# Designing a minibinder for a Limnohabitans gamma-glutamylcyclotransferase family protein

The target is a gamma-glutamylcyclotransferase family protein from unclassified Limnohabitans, possibly just one domain of it.

Target sequence: MSKIVSVFFYGSFMRPEVLAKSAVHPAKFEVAKLNGYDIALDPHANIFPHPMTCVYGILIRASHAELDRLYGVKGVGVFLPEAVLVTVNDTHWVPALCFIPPSRNLQGPDTAYLERLIEAAHLRGLPQDYIARLERFRANKKSPPVRRAQSPRKT

Starting binder sequence: MSLEVKAMLKALQFLTAELEGFRSDDEATEQELKNLLKSATIGRDDAQENIDNTDDPEEIKVFSEALQDFKEIIVMLEAKIAKKQAQ

Predicted starting complex, target first:
Amino acid sequence: MSKIVSVFFYGSFMRPEVLAKSAVHPAKFEVAKLNGYDIALDPHANIFPHPMTCVYGILIRASHAELDRLYGVKGVGVFLPEAVLVTVNDTHWVPALCFIPPSRNLQGPDTAYLERLIEAAHLRGLPQDYIARLERFRANKKSPPVRRAQSPRKT
Amino acid sequence: MSLEVKAMLKALQFLTAELEGFRSDDEATEQELKNLLKSATIGRDDAQENIDNTDDPEEIKVFSEALQDFKEIIVMLEAKIAKKQAQ
């Protein structure tokens, strides 16, 4: 049988109806925090290393087959798996997989996506101050490019 | 190295660093130690699950070493908690 892993979702897969379309029915979820990352909407949720900030999402248990169904849907785009530690209830750490787009884009937020993300964040009970951070993307500003997981270069 | 191994080793490295940071008996509260114990218990159970779900001898070796390390961390945390409860 497929191995079950902990996975951290911060975007569209926080929406129960999106999970259900791929026959993914988690028995439970936990609100979780990924420290040392920030979030952008360019045009969809994209996270990147950034000290002194965090990203909230949900932690669920899923098989690799379920993950393949979720990330194999046409239009989802390219995501690369990462090993992360997330905090649950500010009390303990859980090792998890997190799927992250390989690069940032110059596009501004997709408005319809952003409203669905905010709705999902409310539904999942993410902290209100984090939801306020997501709401700031409604300003429709083009962000400067931010390079993901890039080591500093010295010449 | 699989992503599950990488996540497991991150958890183990984190717990080891936290325990080294609590070298003084007064630096951690009982609740902080209980939180770490829960994290170590999750790591132990995840390591065992990975051992049970792979046929790769290298993965079995790495997960078995991590399993043993988590067990040792659990024993140390239980002792620190018992000491706190006796104070």

All structures and effects on binding here are a computer model's educated guesses, not measurements.

## F14K+I42V

Binder F14, in helix 1, lies against target L85 and W93, while I42, in helix 2, rests on target H92. Does F14K+I42V weaken the predicted interaction?

No, the modelled interaction tightens greatly, making this the best design so far. K14 keeps the same partners, and V42 contacts target V94 instead of H92. Binder L15 and D46 also reach target W93 and P95, respectively. Slimmer side chains may let the helices settle closer, though neither swap can be credited alone.

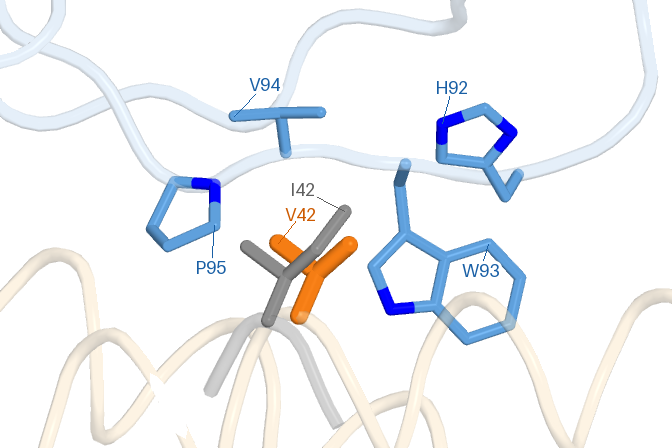
I42V beside target H92, W93, V94 and P95, with the old side chain gray, the new one orange and target residues blue. The close-ups each come from a single predicted structure, whose polar contacts are dashed; the text counts only contacts that most of the models share.

## V42N+N50Q

In helix 2, V42 sits on target V94 and N50 hydrogen-bonds to target K3. What is your best estimate: does V42N+N50Q strengthen, weaken or preserve binding?

It weakens it sharply, by this estimate, and is dropped. Both new residues only graze the target, and binder D46 leaves target P95. Polar asparagine probably suits the nonpolar V94 poorly, but the lost hydrogen bond may also contribute.

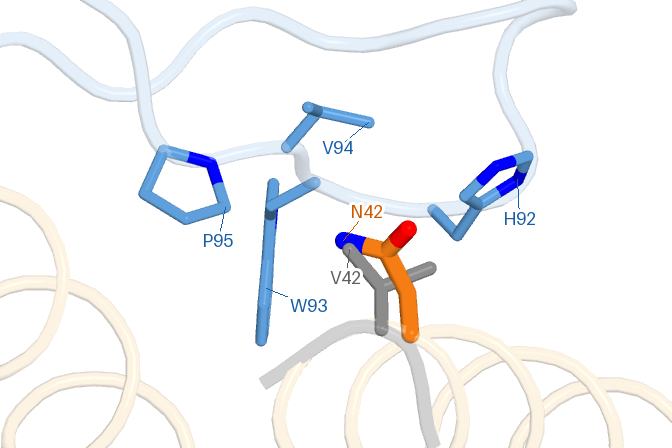
V42N near target H92, W93, V94 and P95.

## E4V+K6I

In helix 1, E4 touches target K3 and V5 and hydrogen-bonds to H64, while K6 just brushes target A83. What does E4V+K6I do to the strength of the complex?

Nothing notable is predicted, so neither swap is kept. Binder V4 retains only target V5, and I6 settles against target A83. Binder L3 and D46 lose touch with target E82 and P95. The added nonpolar contact may offset these losses.

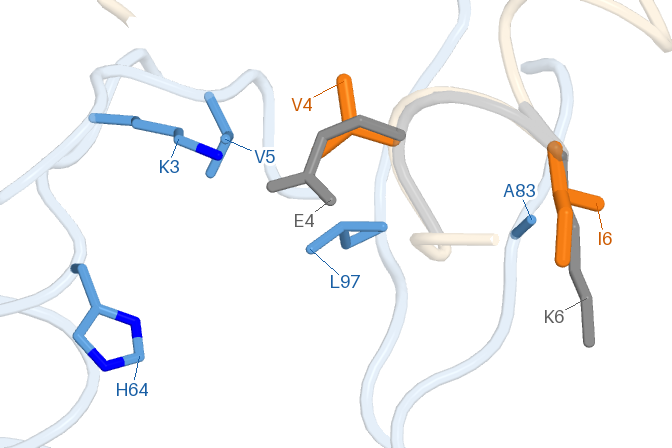
E4V+K6I with target K3, V5, H64, A83 and L97.

## N35F

Binder N35, in helix 2, touches target T91. Does N35F weaken the modelled interaction?

No, it is predicted to tighten, and this becomes the best design so far. The ring spreads across target T87, D90, T91, H92 and W93, where a strand turns back on itself. A broad aromatic side chain likely covers surface that asparagine cannot reach.

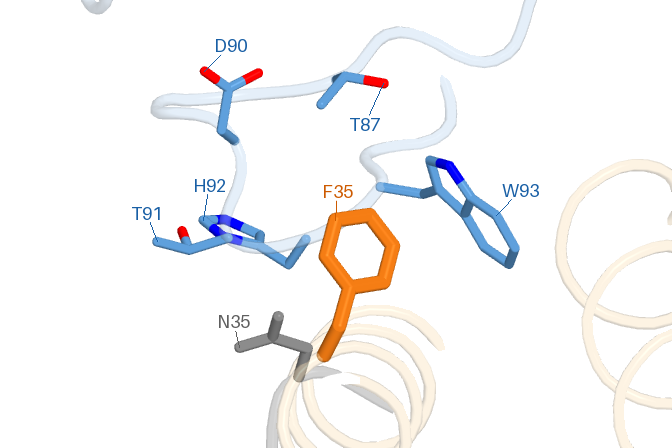
N35F with target T87, D90, T91, H92 and W93.

## E4K

Binder E4 still contacts target K3 and V5, with a hydrogen bond to H64. Would you estimate that E4K strengthens, weakens or preserves binding?

It weakens it greatly, by this estimate, and E4 stays. The model cannot place the variant on the target with confidence. Since valine was tolerated here alongside K6I, the likelier problem is a new positive charge near target K3, rather than the missing hydrogen bond.

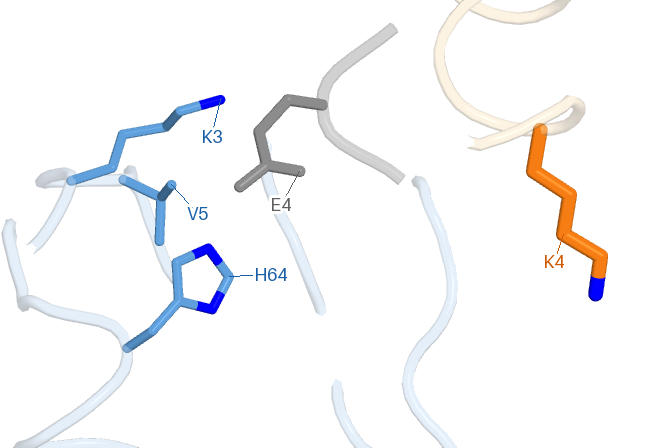
E4K near target K3, V5 and H64, with the variant overlaid on the earlier design's pose.

## M8T+N50F

Binder M8, in helix 1, hardly reaches target P95, and N50 hydrogen-bonds to target K3. What does M8T+N50F do to the strength of the complex?

It strengthens it in the prediction, giving a new best design so far. The binder shifts: T8 meets target V5 and hydrogen-bonds to H64, while F50 lies against target K3. Binder E4 leaves K3 and V5 to rest on H64, near the like-charged target D68.

Threonine offers both a methyl group and a hydroxyl, which may suit this mixed patch, and an aromatic ring can lie along lysine's carbon chain. Their separate contributions are unknown.

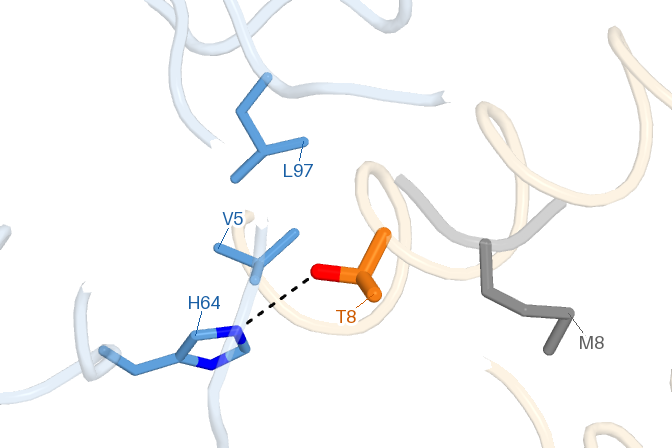
M8T with target V5, H64 and L97, the old binder overlaid on the new pose.

## A7G

Binder A7, in helix 1, now rests on target P81. Does A7G weaken the predicted interaction?

No, the computed interaction is essentially unaffected, and A7 is retained. Glycine only skims target A83 and L97. Binder A11 gains contact with target A96, while L12 loses P95. The alanine methyl group seems to contribute little.

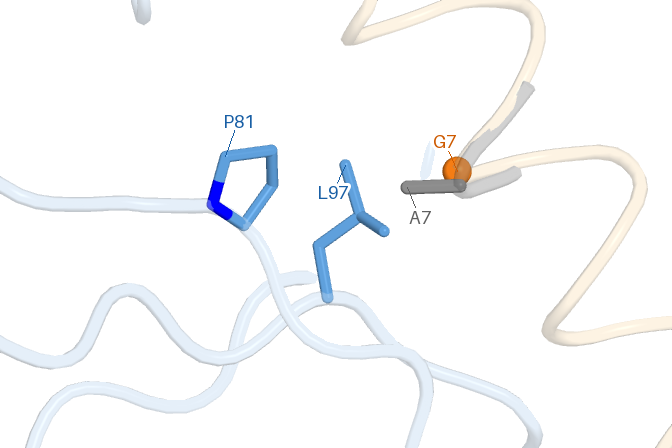
A7G near target P81 and L97.

## E18L+F35N

Binder E18, in helix 1, lies on target L85 and W93, and F35 covers the target's turn from T87 to W93. By your estimate, does E18L+F35N strengthen, weaken or preserve binding?

It preserves it, by this estimate, and is not carried forward. L18 keeps the same partners, while N35 touches target T91 and hydrogen-bonds to its backbone. Binder L15, L19 and L36 all lose target W93, though E49 gains I4.

Phenylalanine helped earlier, so why is its removal tolerated? Leucine may compensate by suiting the nonpolar patch, or the ring may matter less since the binder shifted.

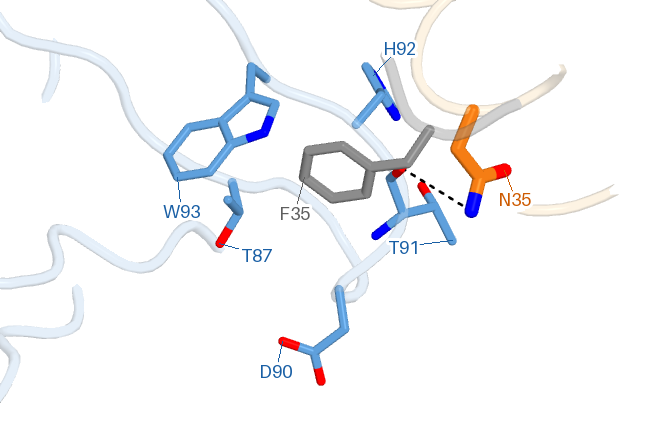
F35N with target T87, D90, T91, H92 and W93.

## T8R+K10A

In helix 1, T8 touches target V5 and hydrogen-bonds to H64, and K10 leans on target A83. What does T8R+K10A do to the strength of the complex?

It weakens it severely in the model, and both swaps are discarded. No reliable binding position emerges. Arginine may be too long for threonine's site and brings positive charge toward target K3 and R61, but shortening K10 could also be responsible.

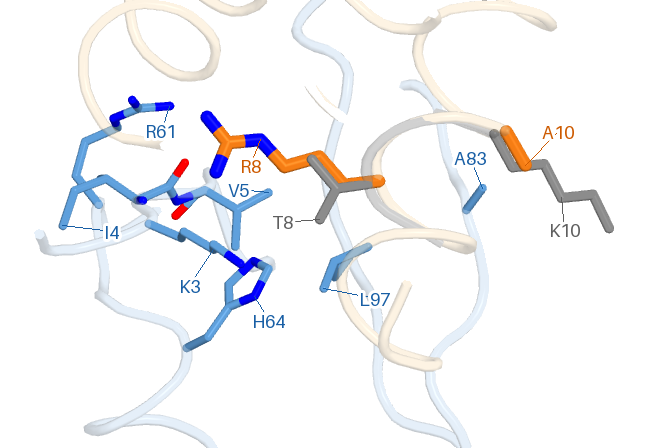
T8R+K10A near target K3, V5, R61, H64 and A83, with the variant overlaid on the earlier design's pose.

## L36F

Binder L36, in helix 2, contacts target W93. Does L36F weaken the modelled interaction?

No, the predicted strength hardly moves, so L36 stays. Phenylalanine meets the same tryptophan and finds no further partner. Either nonpolar side chain appears sufficient here.

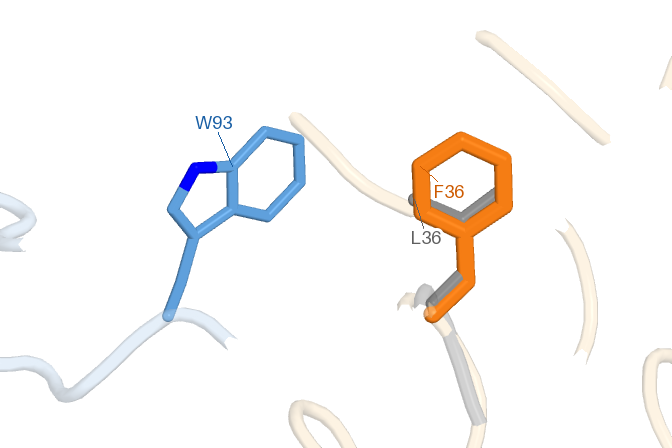
L36F beside target W93.

## V5Y+K38N

Binder V5, in helix 1, only brushes target K3 and H64, while K38, in helix 2, rests against target H92. Would you expect V5Y+K38N to strengthen, weaken or preserve binding?

It weakens it markedly, by this estimate, and is set aside. Y5 makes no lasting contact with the target, and N38 still touches H92. These contacts do not explain so large a drop.

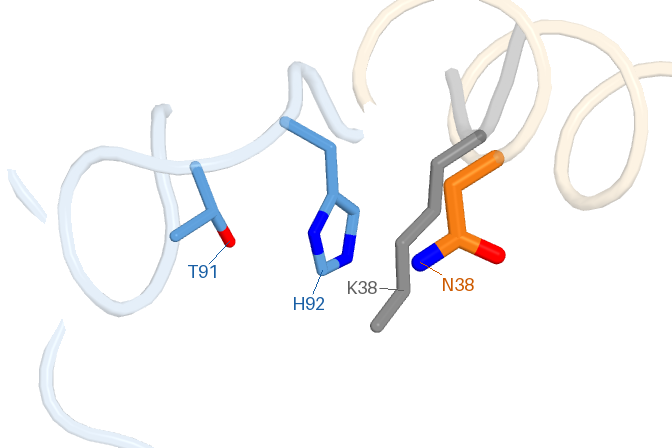
K38N beside target T91 and H92.

## E4L

Binder E4 rests on target H64, close to the negative charge of D68. What does E4L do to the strength of the complex?

Nothing notable, according to the prediction, and E4 remains. Leucine keeps H64 and adds target F99. Binder F50 also reaches H64, while L12 loses target P95. Removing the like charge brings no net gain, suggesting that any repulsion is mild.

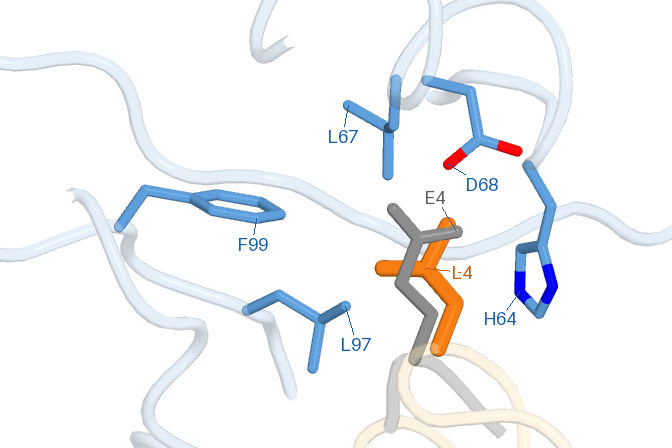
E4L with target H64, L67, D68, L97 and F99.

## E4Q+E18K

Binder E4 sits by target H64 and D68, and E18 lies on target L85 and W93. Does E4Q+E18K weaken the predicted interaction?

Yes, it weakens the modelled interaction greatly and is not kept. The binder's placement becomes uncertain. Both positions have tolerated leucine, so neither seems to need a negative charge. Lysine at 18, close to binder K14, is a plausible cause, but the swaps are not tested separately.

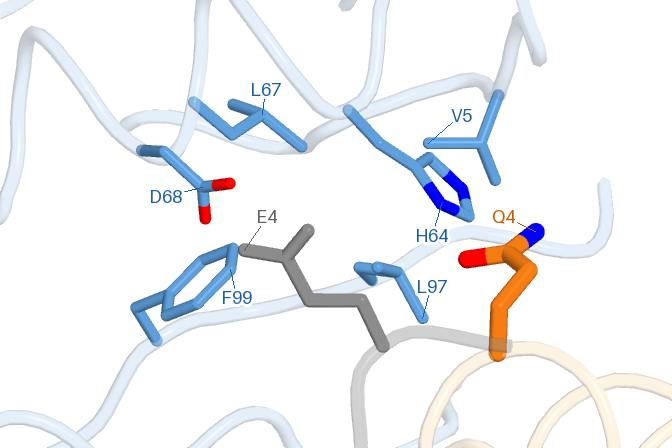
E4Q near target H64, D68 and F99, with the variant overlaid on the earlier design's pose.

## D46L

Binder D46, in helix 2, forms a salt bridge with target R61. What is your estimate for D46L: stronger, weaker or unchanged binding?

Much weaker, by this estimate, so D46 stays. The model finds no convincing arrangement for the complex. Leucine is fairly close to aspartate in size but cannot pair with arginine, which suggests that this salt bridge anchors the binder.

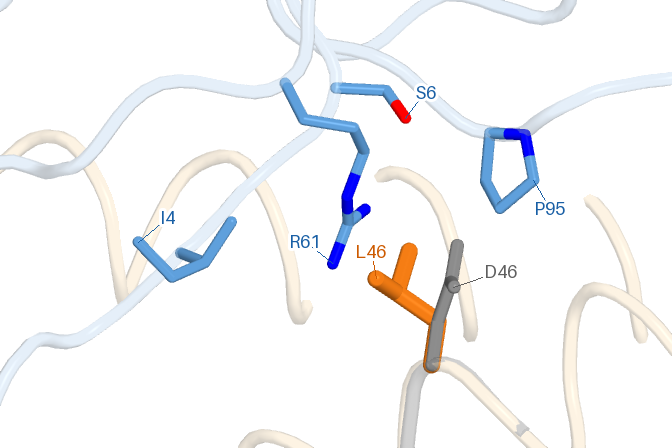
D46L near target I4, S6, R61 and P95, with the variant overlaid on the earlier design's pose.

## E18V+D52Y

Binder E18 contacts target L85 and W93, while D52, in helix 2, just grazes target M1. What does E18V+D52Y do to the strength of the complex?

It is predicted to weaken it substantially, and neither swap is adopted. V18 contacts target P95 instead, Y52 finds no stable partner, and binder E4 and T8 lose their hold on the target's V5 and H64 patch. Valine may be too short to bridge L85 and W93 as glutamate and leucine do, though D52Y could share the blame.

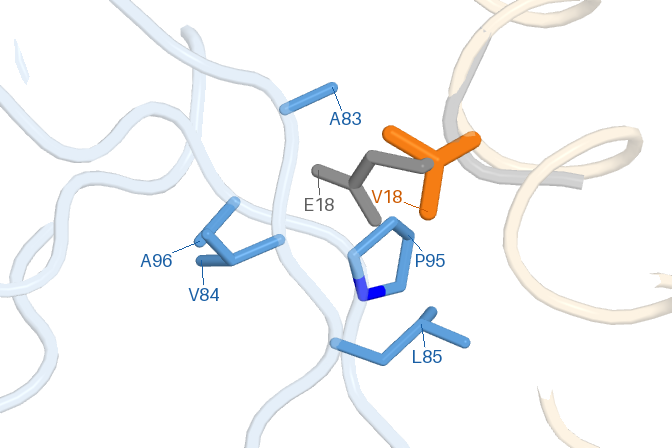
E18V near target A83, L85 and P95, with the old binder overlaid on the new pose.

## What this target wants from a binder

The best design overall carries M8T+F14K+N35F+I42V+N50F and is predicted to bind far better than the starting design.

Final binder sequence: MSLEVKATLKALQKLTAELEGFRSDDEATEQELKFLLKSATVGRDDAQEFIDNTDDPEEIKVFSEALQDFKEIIVMLEAKIAKKQAQ

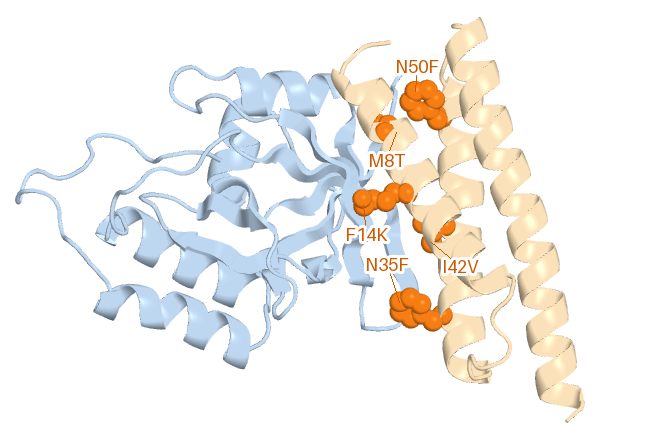
The final complex, with the target pale blue, the binder pale orange and side chains that differ from the start as orange spheres.

The predictions favor covering the target's strands around A83, L85, W93 and P95 with nonpolar surface. Binder A11, L12, L15, L19 and L36 provide it, along with the carbon chains of K14 and E18. An aromatic ring at binder 35 suits the turn beside W93, though it may be replaceable. A small nonpolar residue at 42 fits target V94, while S39 hydrogen-bonds to the backbone of W93.

At the polar end, the predictions favor an acidic residue at binder 46 facing target R61, the clearest single requirement. Binder E49 also pairs with R61, and E59 with target K3. Threonine at 8, against target V5 and H64, and phenylalanine at 50, against K3, are favored as a pair. Binder positions 4, 7 and 36 allow some variation.

The predictions argue against lysine at binder 4 and against replacing the D46 charge with leucine. Arginine at 8, lysine or valine at 18, asparagine at 42 and tyrosine at 5 or 52 also call for caution, although each appears only alongside another swap.